# Substitutions in an antibody Fv against a Nitrospinaceae CBS domain-containing protein

Target, a CBS domain-containing protein from Nitrospinaceae: MFEKLKAIKVSTVMTQPVVCSSADTSARDILEKLNSSGFSGMPICEENIVLGIVSEKDIMQLLLQGKSLSSTFASEFMTRDVITADQNCYMLSVVKSFIDNQILRLPITDQGKLVGIITRHDLLKFILDATPEFSLVP

Starting Fv, numbered sequentially along each chain: VH: EVQLVQSGAEVKKPGESLKISCKGSGYSFKYFYIGWVRQMPGKGLEWMGIIYPGDSETRYSPSFQGQVTISADKSISTAYLQWSSLKASDTAMYYCARVINTNKMLDFWGQGTLVTVSS VL: DIQMTQSPSSLSASVGDRVTITCRASQSINMYLNWYQQKPGKAPKLLIYAAFSLFSGVPSRFSGSGSGTDFTLTISSLQPEDFATYYCQQGLTYPLTFGQGTKVEVK

Backbone model:
């Protein structure tokens, strides 16, 4: 198992194309994209460079703050300290990132530019497919 | 094309104030961090601090906290580094750079502003 | 704060030589390590990010390796334009910190 994780680059597993929004996209428009795509969060980019990430939770928090979704923009509420991985990283590093940072999704970049995404669900599916029986190795 | 153009060299005396500038072009300035880096004559690089021009949120290196002010005017795509009272030990080259927050990499640099403080 | 220590502080090399520069962090920085090149009188330029990924336009003779605390920049066949000072920088946490630099000089 670990030998496969050391040998497989994230670029061969990641989802493409990736759904993202610009920094000046409204929270309402982001919510519409999340609903139509079935994702619980998405990257925020300018010139394909990852600036931040927005989740459904972030949008729900705007509602609790009494903010208008149509006039609050991604740049105002996105998480700017985003955990990402370079496309040349190996899957072992990706697994460690998900565990250490307790994240649901990991944008994949090439020279800071967004080229893909991998979700926790996608990662676990990859692990199941790579371990044909009962792997108990954490 | 991403460019950061800094204001010209400064010659000052101890106790004088100074504000130097860094103008960004070729990208959405307000959405990218700007960092300031000092290089004393013959020495290495020192990170001074960072600003997000979109909301002016700033963070300083502990070595520079209270020693300088970092600011930005996003309406003219310009960041600033400012001293209220210069010291001879402030003589250095000062660079601004765009910081890509995901890797904290400084991908494009200004040409530098030489500040000379002598009595 | 995370201290970054480079070695050697300087080295002499000839065109065509394989050059290796090391950088050590005082605590693990995973792969959040960037390398810069600075020529006299010029601003630094980004060479490598995320420990091993080449920045746009950087020649393939440059490579980076390492993770955790120990990192290496390698120039596989030194060219005349590679005589410069090289800096590592950690990007894991604030304050951002640089190594002291390694000057690569003509032998």
């Amino acid at each position: 198992m670990f030998e496969k994780l050391k040998a497989i680059k994230v670029s061969t597993v990641m989802t493409q194309p990736v759904v993202c929004s610009s920094a000046d996209t409204s929270a309402r428009d982001i919510l519409e994209k999340l609903n139509s795509s079935g994702f619980s969060g998405m990257p925020i980019c300018e010139e394909n460079i990852v600036l931040g990430i927005v989740s459904e939770k972030d949008i729900m928090q705007l509602l609790l703050q009494g903010k208008s979704l149509s006039s609050t923009f991604a740049s105002e509420f996105m998480t700017r300290d985003v955990i990402t991985a370079d496309q040349n990283c190996y899957m072992l590093s990706v697994v460690k990132s998900f565990i250490d940072n307790q994240i649901l999704r990991l944008p994949i970049t090439d020279q800071g530019k967004l080229v893909g995404i991998i979700t926790r669900h996608d990662l676990l599916k990859f692990i199941l497919d790579a371990t044909p029986e009962f792997s108990l190795v954490p | 094309e991403v460019q950061l153009v800094q204001s010209g060299a400064e010659v000052k005396k101890p106790g004088e104030s100074l504000k130097i500038s860094c103008k960004g072009s070729g990208y959405s300035f307000k959405y990218f961090y700007i960092g300031w880096v000092r290089q004393m004559p013959g020495k290495g690089l020192e990170w001074m601090g960072i600003i997000y021009p979109g909301d002016s949120e700033t963070r300083y290196s502990p070595s520079f906290q209270g020693q300088v002010t970092i600011s930005a005017d996003k309406s003219i795509s310009t960041a600033y580094l400012q001293w209220s009272s210069l010291k001879a030990s402030d003589t250095a080259m000062y660079y601004c750079a765009r910081v890509i927050n995901t890797n904290k990499m400084l991908d494009f640099w200004g040409q530098g502003t030489l500040v000379t403080v002598s009595s | 704060d995370i201290q970054m220590t480079q070695s050697p502080s300087s080295l002499s090399a000839s065109v065509g030589d394989r050059v290796t520069i090391t950088c050590r962090a005082s605590q693990s920085i995973n792969m959040y390590l960037n390398w810069y090149q600075q020529k006299p009188g010029k601003a630094p330029k980004l060479l490598i990010y995320a420990a091993f990924s080449l920045f746009s336009g950087v020649p393939s003779r440059f490579s980076g390796s390492g993770s955790g605390t120990d990192f290496t920049l390698t120039i596989s066949s030194l060219q005349p334009e590679d005589f410069a000072t090289y800096y590592c920088q950690q990007g894991l946490t604030y304050p951002l910190t640089f190594g002291q630099g390694t000057k690569v000089e003509v032998k």

All structures and binding outcomes were predicted from modeled interfaces rather than measured.

## Heavy His101 and Glu103, light Arg32

Histidine in place of heavy Asn101, glutamate in place of heavy Asn103 and arginine in place of light Tyr32 were together predicted to benefit binding. In CDR-H3, His101 exchanged a hydrogen bond to the target's Arg80 backbone for one to Asp81. Positions 103 and 32 had only grazed the target; now Glu103 hydrogen-bonded to target Thr84 and Thr109, and Arg32 to the Thr84 backbone. This polar network probably helped, and the mutant became the current lead.

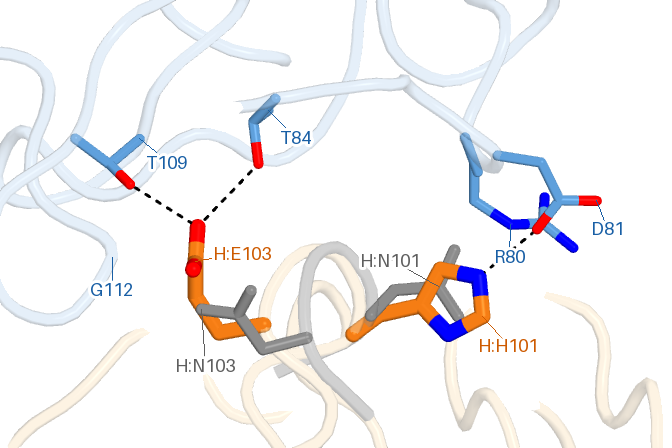
Heavy His101 and Glu103 with target Arg80, Asp81, Thr84 and Thr109 (old side chains gray, new orange, target blue). Here and below, any dashes link polar atoms that lie close in one sampled model; some don't hold up in repeat predictions, and the text doesn't count them.

## Heavy Asp57 and Gln105, light Leu49

With aspartate in place of heavy Glu57, glutamine in place of heavy Met105 and leucine in place of light Tyr49, the predicted result was essentially unchanged binding. Position 57 lost its salt bridge to target Arg80, position 105 its packing on Gln111, and position 49 its hydrogen bonds to Asp110 and Gln111. A new salt bridge from heavy Arg98 to target Glu47 may have compensated. The current lead was retained.

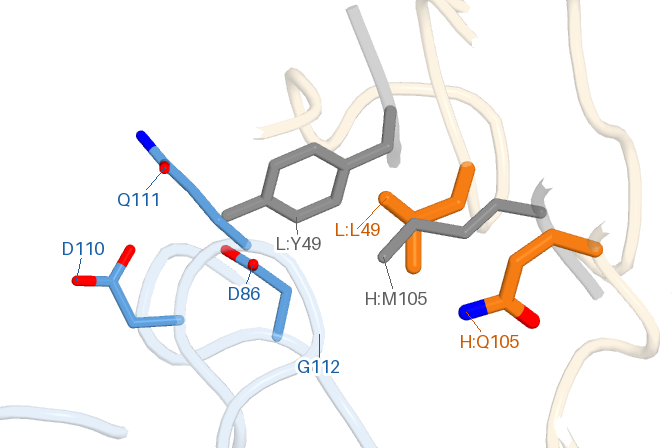
Light Leu49 and heavy Gln105 with target Asp110 and Gln111.

## Heavy Tyr28, light Asn50 and Tyr53

Tyrosine in place of heavy Ser28, asparagine in place of light Ala50 and tyrosine in place of light Ser53 appeared to leave predicted affinity far lower. No reliable pose emerged. In the current lead's CDR-L2, Ala50 lay against target Asp86 and Ser53 hydrogen-bonded to Asp86 and Asn88, so larger residues may have crowded this patch.

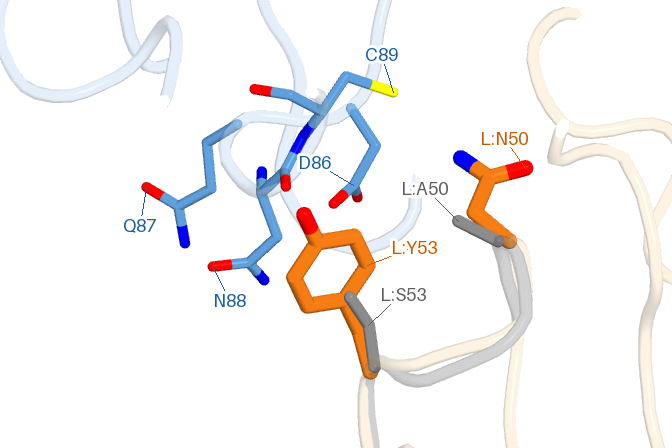
Light Tyr53 and Asn50, laid onto the earlier pose, with target Asp86 and Asn88.

## Heavy Arg32, light Lys49 and Tyr56

The mutant with arginine in place of heavy Phe32, lysine in place of light Tyr49 and tyrosine in place of light Ser56 showed a large loss in predicted affinity. Its placement was uncertain. Phe32 had packed on target Ile49 and Leu51, a hydrophobic surface probably ill suited to a charge, although no substitution was isolated.

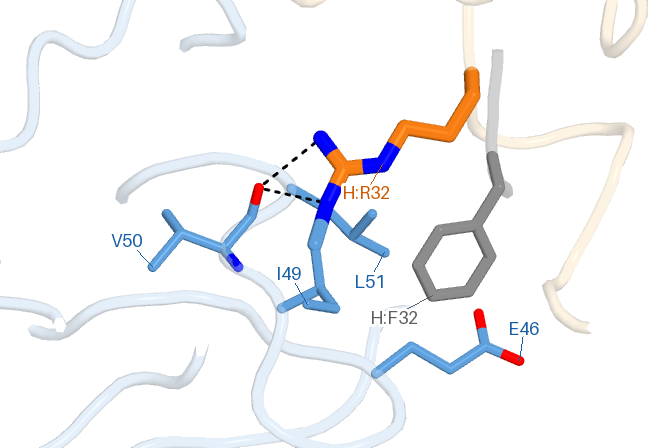
Heavy Arg32 with target Glu46, Ile49 and Leu51.

## Heavy Leu27, light Trp49 and Gln52

For predicted binding, leucine in place of heavy Tyr27, tryptophan in place of light Tyr49 and glutamine in place of light Phe52 were strongly detrimental. Trp49 packed on target Asp86, Asp110 and Gln111 without tyrosine's hydrogen bonds, while Gln52 traded packing on Asn88 for a bond to its backbone. Leu27 lost a marginal contact. Since a Leu49 mutant had tolerated losing the same bonds, the contacts did not fully explain the decline.

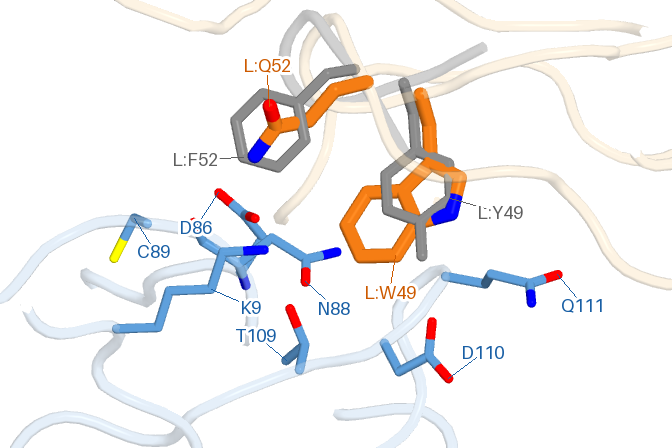
Light Trp49 and Gln52 with target Asp86, Asn88, Asp110 and Gln111.

## Heavy Asp57

When the binder took on aspartate in place of heavy Glu57 alone, predicted binding hardly changed. The shorter acid still formed the salt bridge to target Arg80, suggesting that either length served. The current lead kept glutamate.

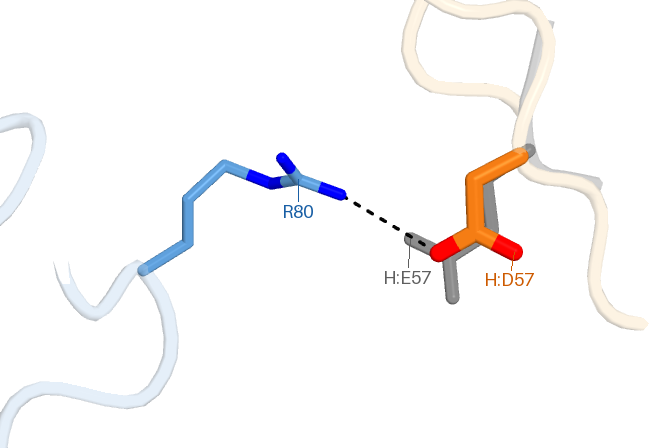
Heavy Asp57 with target Arg80.

## Heavy Phe31, Val100 and Gly101

Phenylalanine in place of heavy Tyr31, valine in place of heavy Ile100 and glycine in place of heavy His101 left predicted affinity much lower. The complex could not be modeled reliably. The mutant lacked the groups that had hydrogen-bonded to target Asp24 (Tyr31) and Asp81 (His101) and had less bulk to offer Ile49; any of these could have mattered.

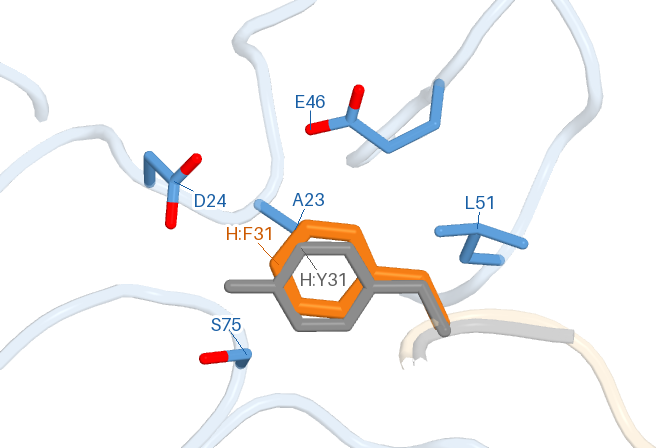
Heavy Phe31 with target Ala23, Asp24, Glu46, Leu51 and Ser75.

## Light Tyr52

The mutant carrying tyrosine in place of light Phe52 showed no appreciable change in predicted affinity. Packing on target Asn88 lapsed, suggesting that this contact contributed little. Phenylalanine was kept.

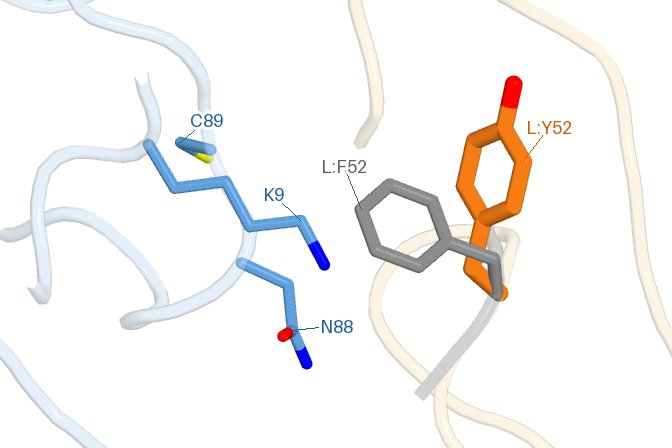
Light Tyr52 with target Asn88 and Cys89.

## Heavy Trp33, light Asp30 and Tyr31

Tryptophan in place of heavy Tyr33, aspartate in place of light Asn30 and tyrosine in place of light Met31 were jointly beneficial for predicted binding. Trp33 gave up a hydrogen bond and most contact with target Arg80. However, two previously unengaged CDR-L1 positions joined the interface: Asp30 hydrogen-bonded to target Ser93, while Tyr31 packed on Cys89 and Ser93 and bonded to the Asp86 backbone. These gains probably outweighed the loss, and the mutant became the current lead.

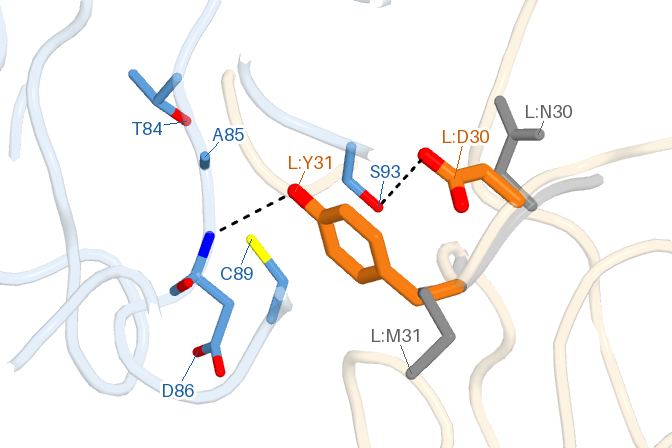
Light Tyr31 and Asp30 with target Asp86, Cys89 and Ser93.

## Heavy Trp55, light Gly53 and Tyr56

With tryptophan in place of heavy Asp55, glycine in place of light Ser53 and tyrosine in place of light Ser56, the predicted result was a loss of binding. Trp55 replaced a salt bridge to target Arg80 with packing, and Gly53 dropped the hydrogen bonds to Asp86 and Asn88. Tyr56 preserved a backbone bond to Gln111. The added packing apparently could not offset the polar losses.

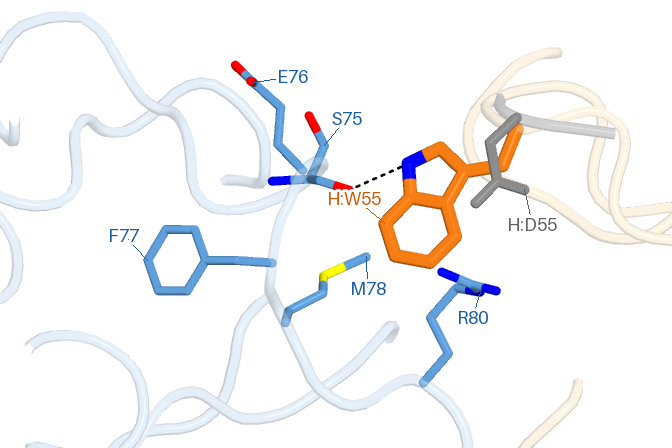
Heavy Trp55 with target Ser75, Glu76 and Arg80.

## Heavy Ile31, light Leu32 and Asp49

Isoleucine in place of heavy Tyr31, leucine in place of light Arg32 and aspartate in place of light Tyr49 seemed to leave predicted affinity far lower. No dependable pose was found. All three original residues had hydrogen-bonded to the target, and Asp49 may also have been repelled by target Asp110.

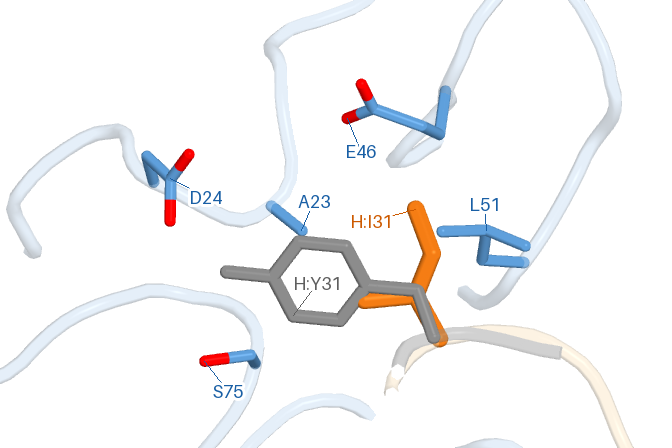
Heavy Ile31, laid onto the earlier pose, with target Ala23, Asp24, Glu46, Leu51 and Ser75.

## Heavy Asp57 and Asn101, light Asn30

The mutant with aspartate in place of heavy Glu57, asparagine in place of heavy His101 and asparagine in place of light Asp30 showed a large predicted loss in affinity. Its binding mode was unresolved. Asp57 had been tolerated alone, which implicated the residues that had bonded to target Asp81 and Ser93. Both asparagines were present in the starting design, however, so the severity was unexplained.

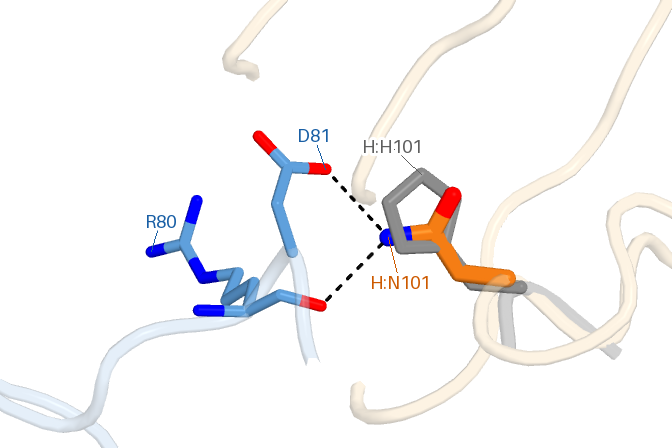
Heavy Asn101 with target Arg80 and Asp81.

## Heavy Asp52

For predicted binding, aspartate in place of heavy Tyr52 was strongly detrimental. The CDR-H2 tyrosine had packed on target Arg80. Aspartate formed a salt bridge there, but heavy Glu57 lost its own, and heavy Tyr31 and Phe32 each lost a packing contact. Beside two existing acids, a ring supporting the arginine was apparently worth more than a third charge.

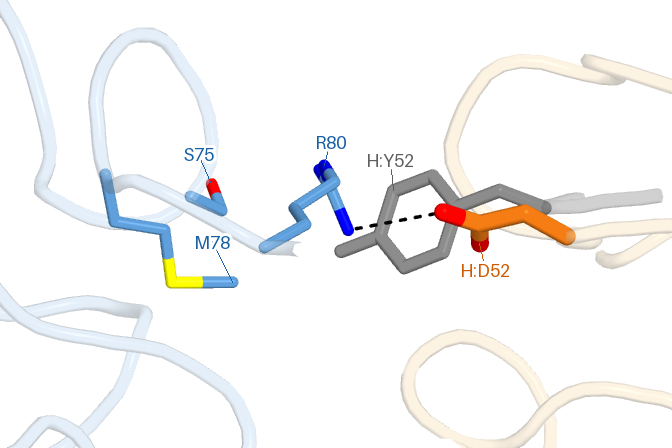
Heavy Asp52 with target Ser75, Met78 and Arg80.

## Heavy Gly101 and Leu105, light Asp31

Given glycine in place of heavy His101, leucine in place of heavy Met105 and aspartate in place of light Tyr31, the binder was predicted to bind far more weakly. No credible pose resulted. Glycine again removed the side chain serving target Asp81, and Asp31 substituted a charge for a ring near acidic target Asp86, both plausible causes.

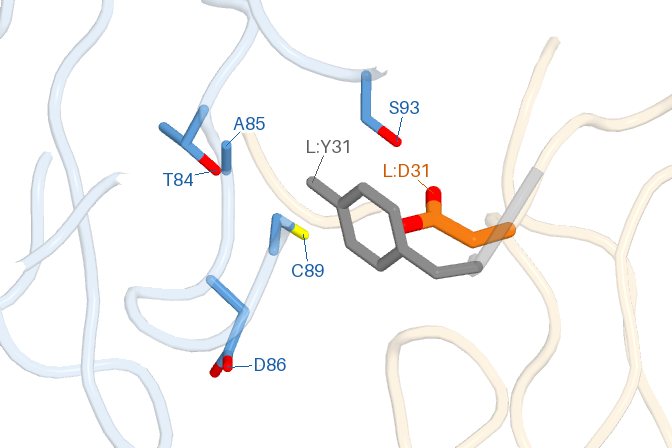
Light Asp31 with target Asp86, Cys89 and Ser93.

## Heavy Thr99

Threonine in place of heavy Val99 appeared to leave predicted affinity higher. Neither residue made sustained contact with the target, although light Ser56 gained a hydrogen bond to target Gln111. The effect was presumably indirect, perhaps through the shape of CDR-H3. This mutant became the current lead.

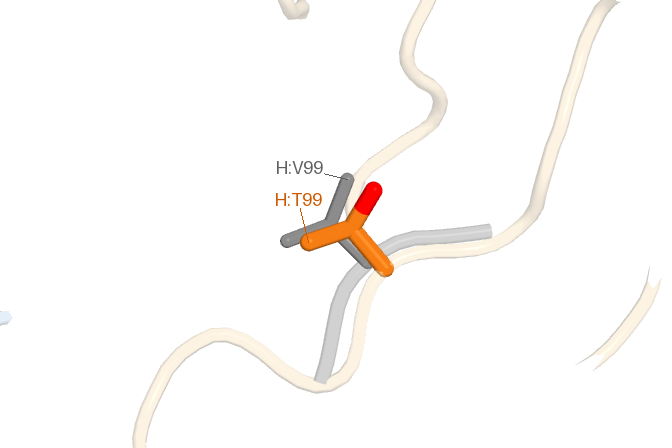
Heavy Thr99, with no target residue close enough to be drawn.

## Heavy Val32, light Thr30 and Asn56

The mutant with valine in place of heavy Phe32, threonine in place of light Asp30 and asparagine in place of light Ser56 showed a loss in predicted affinity. Val32 only brushed target Ile49, where phenylalanine had covered Glu46, Ile49 and Leu51. Hydrogen bonds from positions 30 and 56 to target Ser93 and Gln111 also disappeared, so the cost may have been shared.

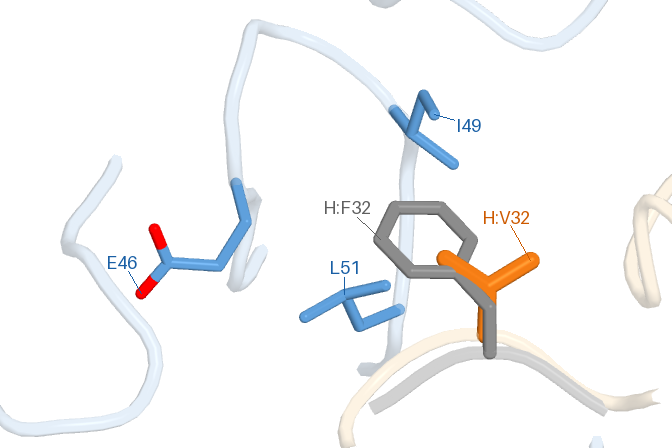
Heavy Val32 with target Glu46, Ile49 and Leu51.

## Final design and target preferences

The best design was the Thr99 mutant, which also carried heavy Trp33, His101 and Glu103 and light Asp30, Tyr31 and Arg32. It was predicted to bind far better than the starting Fv, with a confidently modeled interface.

Final sequence: VH: EVQLVQSGAEVKKPGESLKISCKGSGYSFKYFWIGWVRQMPGKGLEWMGIIYPGDSETRYSPSFQGQVTISADKSISTAYLQWSSLKASDTAMYYCARTIHTEKMLDFWGQGTLVTVSS VL: DIQMTQSPSSLSASVGDRVTITCRASQSIDYRLNWYQQKPGKAPKLLIYAAFSLFSGVPSRFSGSGSGTDFTLTISSLQPEDFATYYCQQGLTYPLTFGQGTKVEVK

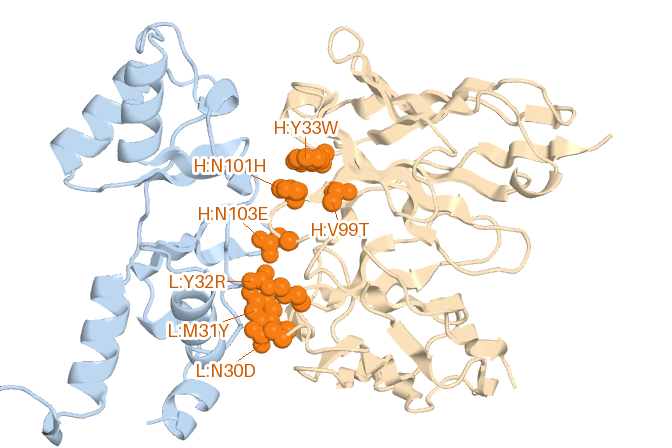
The final complex, with the target pale blue, the binder pale orange and side chains that differ from the start as orange spheres.

On the heavy chain, the predictions favored aromatic residues at 31 and 32 over the target surface around Leu51, and a ring at 52 with acids at 55 and 57 around target Arg80. In CDR-H3 they favored threonine at 99, with His101 and Glu103 hydrogen-bonding to target Asp81, Thr84 and Thr109.

On the light chain, they favored Asp30, Tyr31 and Arg32 against target Thr84, Asp86, Cys89 and Ser93, and small residues at 50 and 53 beside target Asp86, with a hydroxyl at 53. Tyr49 and Ser56 supplied hydrogen bonds to the target's Asp110–Gln111 segment, although one mutant tolerated leucine at 49.

The predictions most clearly disfavored exchanging heavy Tyr52 for an acid. Evidence from combined substitutions also argued against glycine at heavy 101, aliphatic or charged replacements for the rings at heavy 31 and 32, charges at light 31 or 49, and added bulk at light 50 and 53.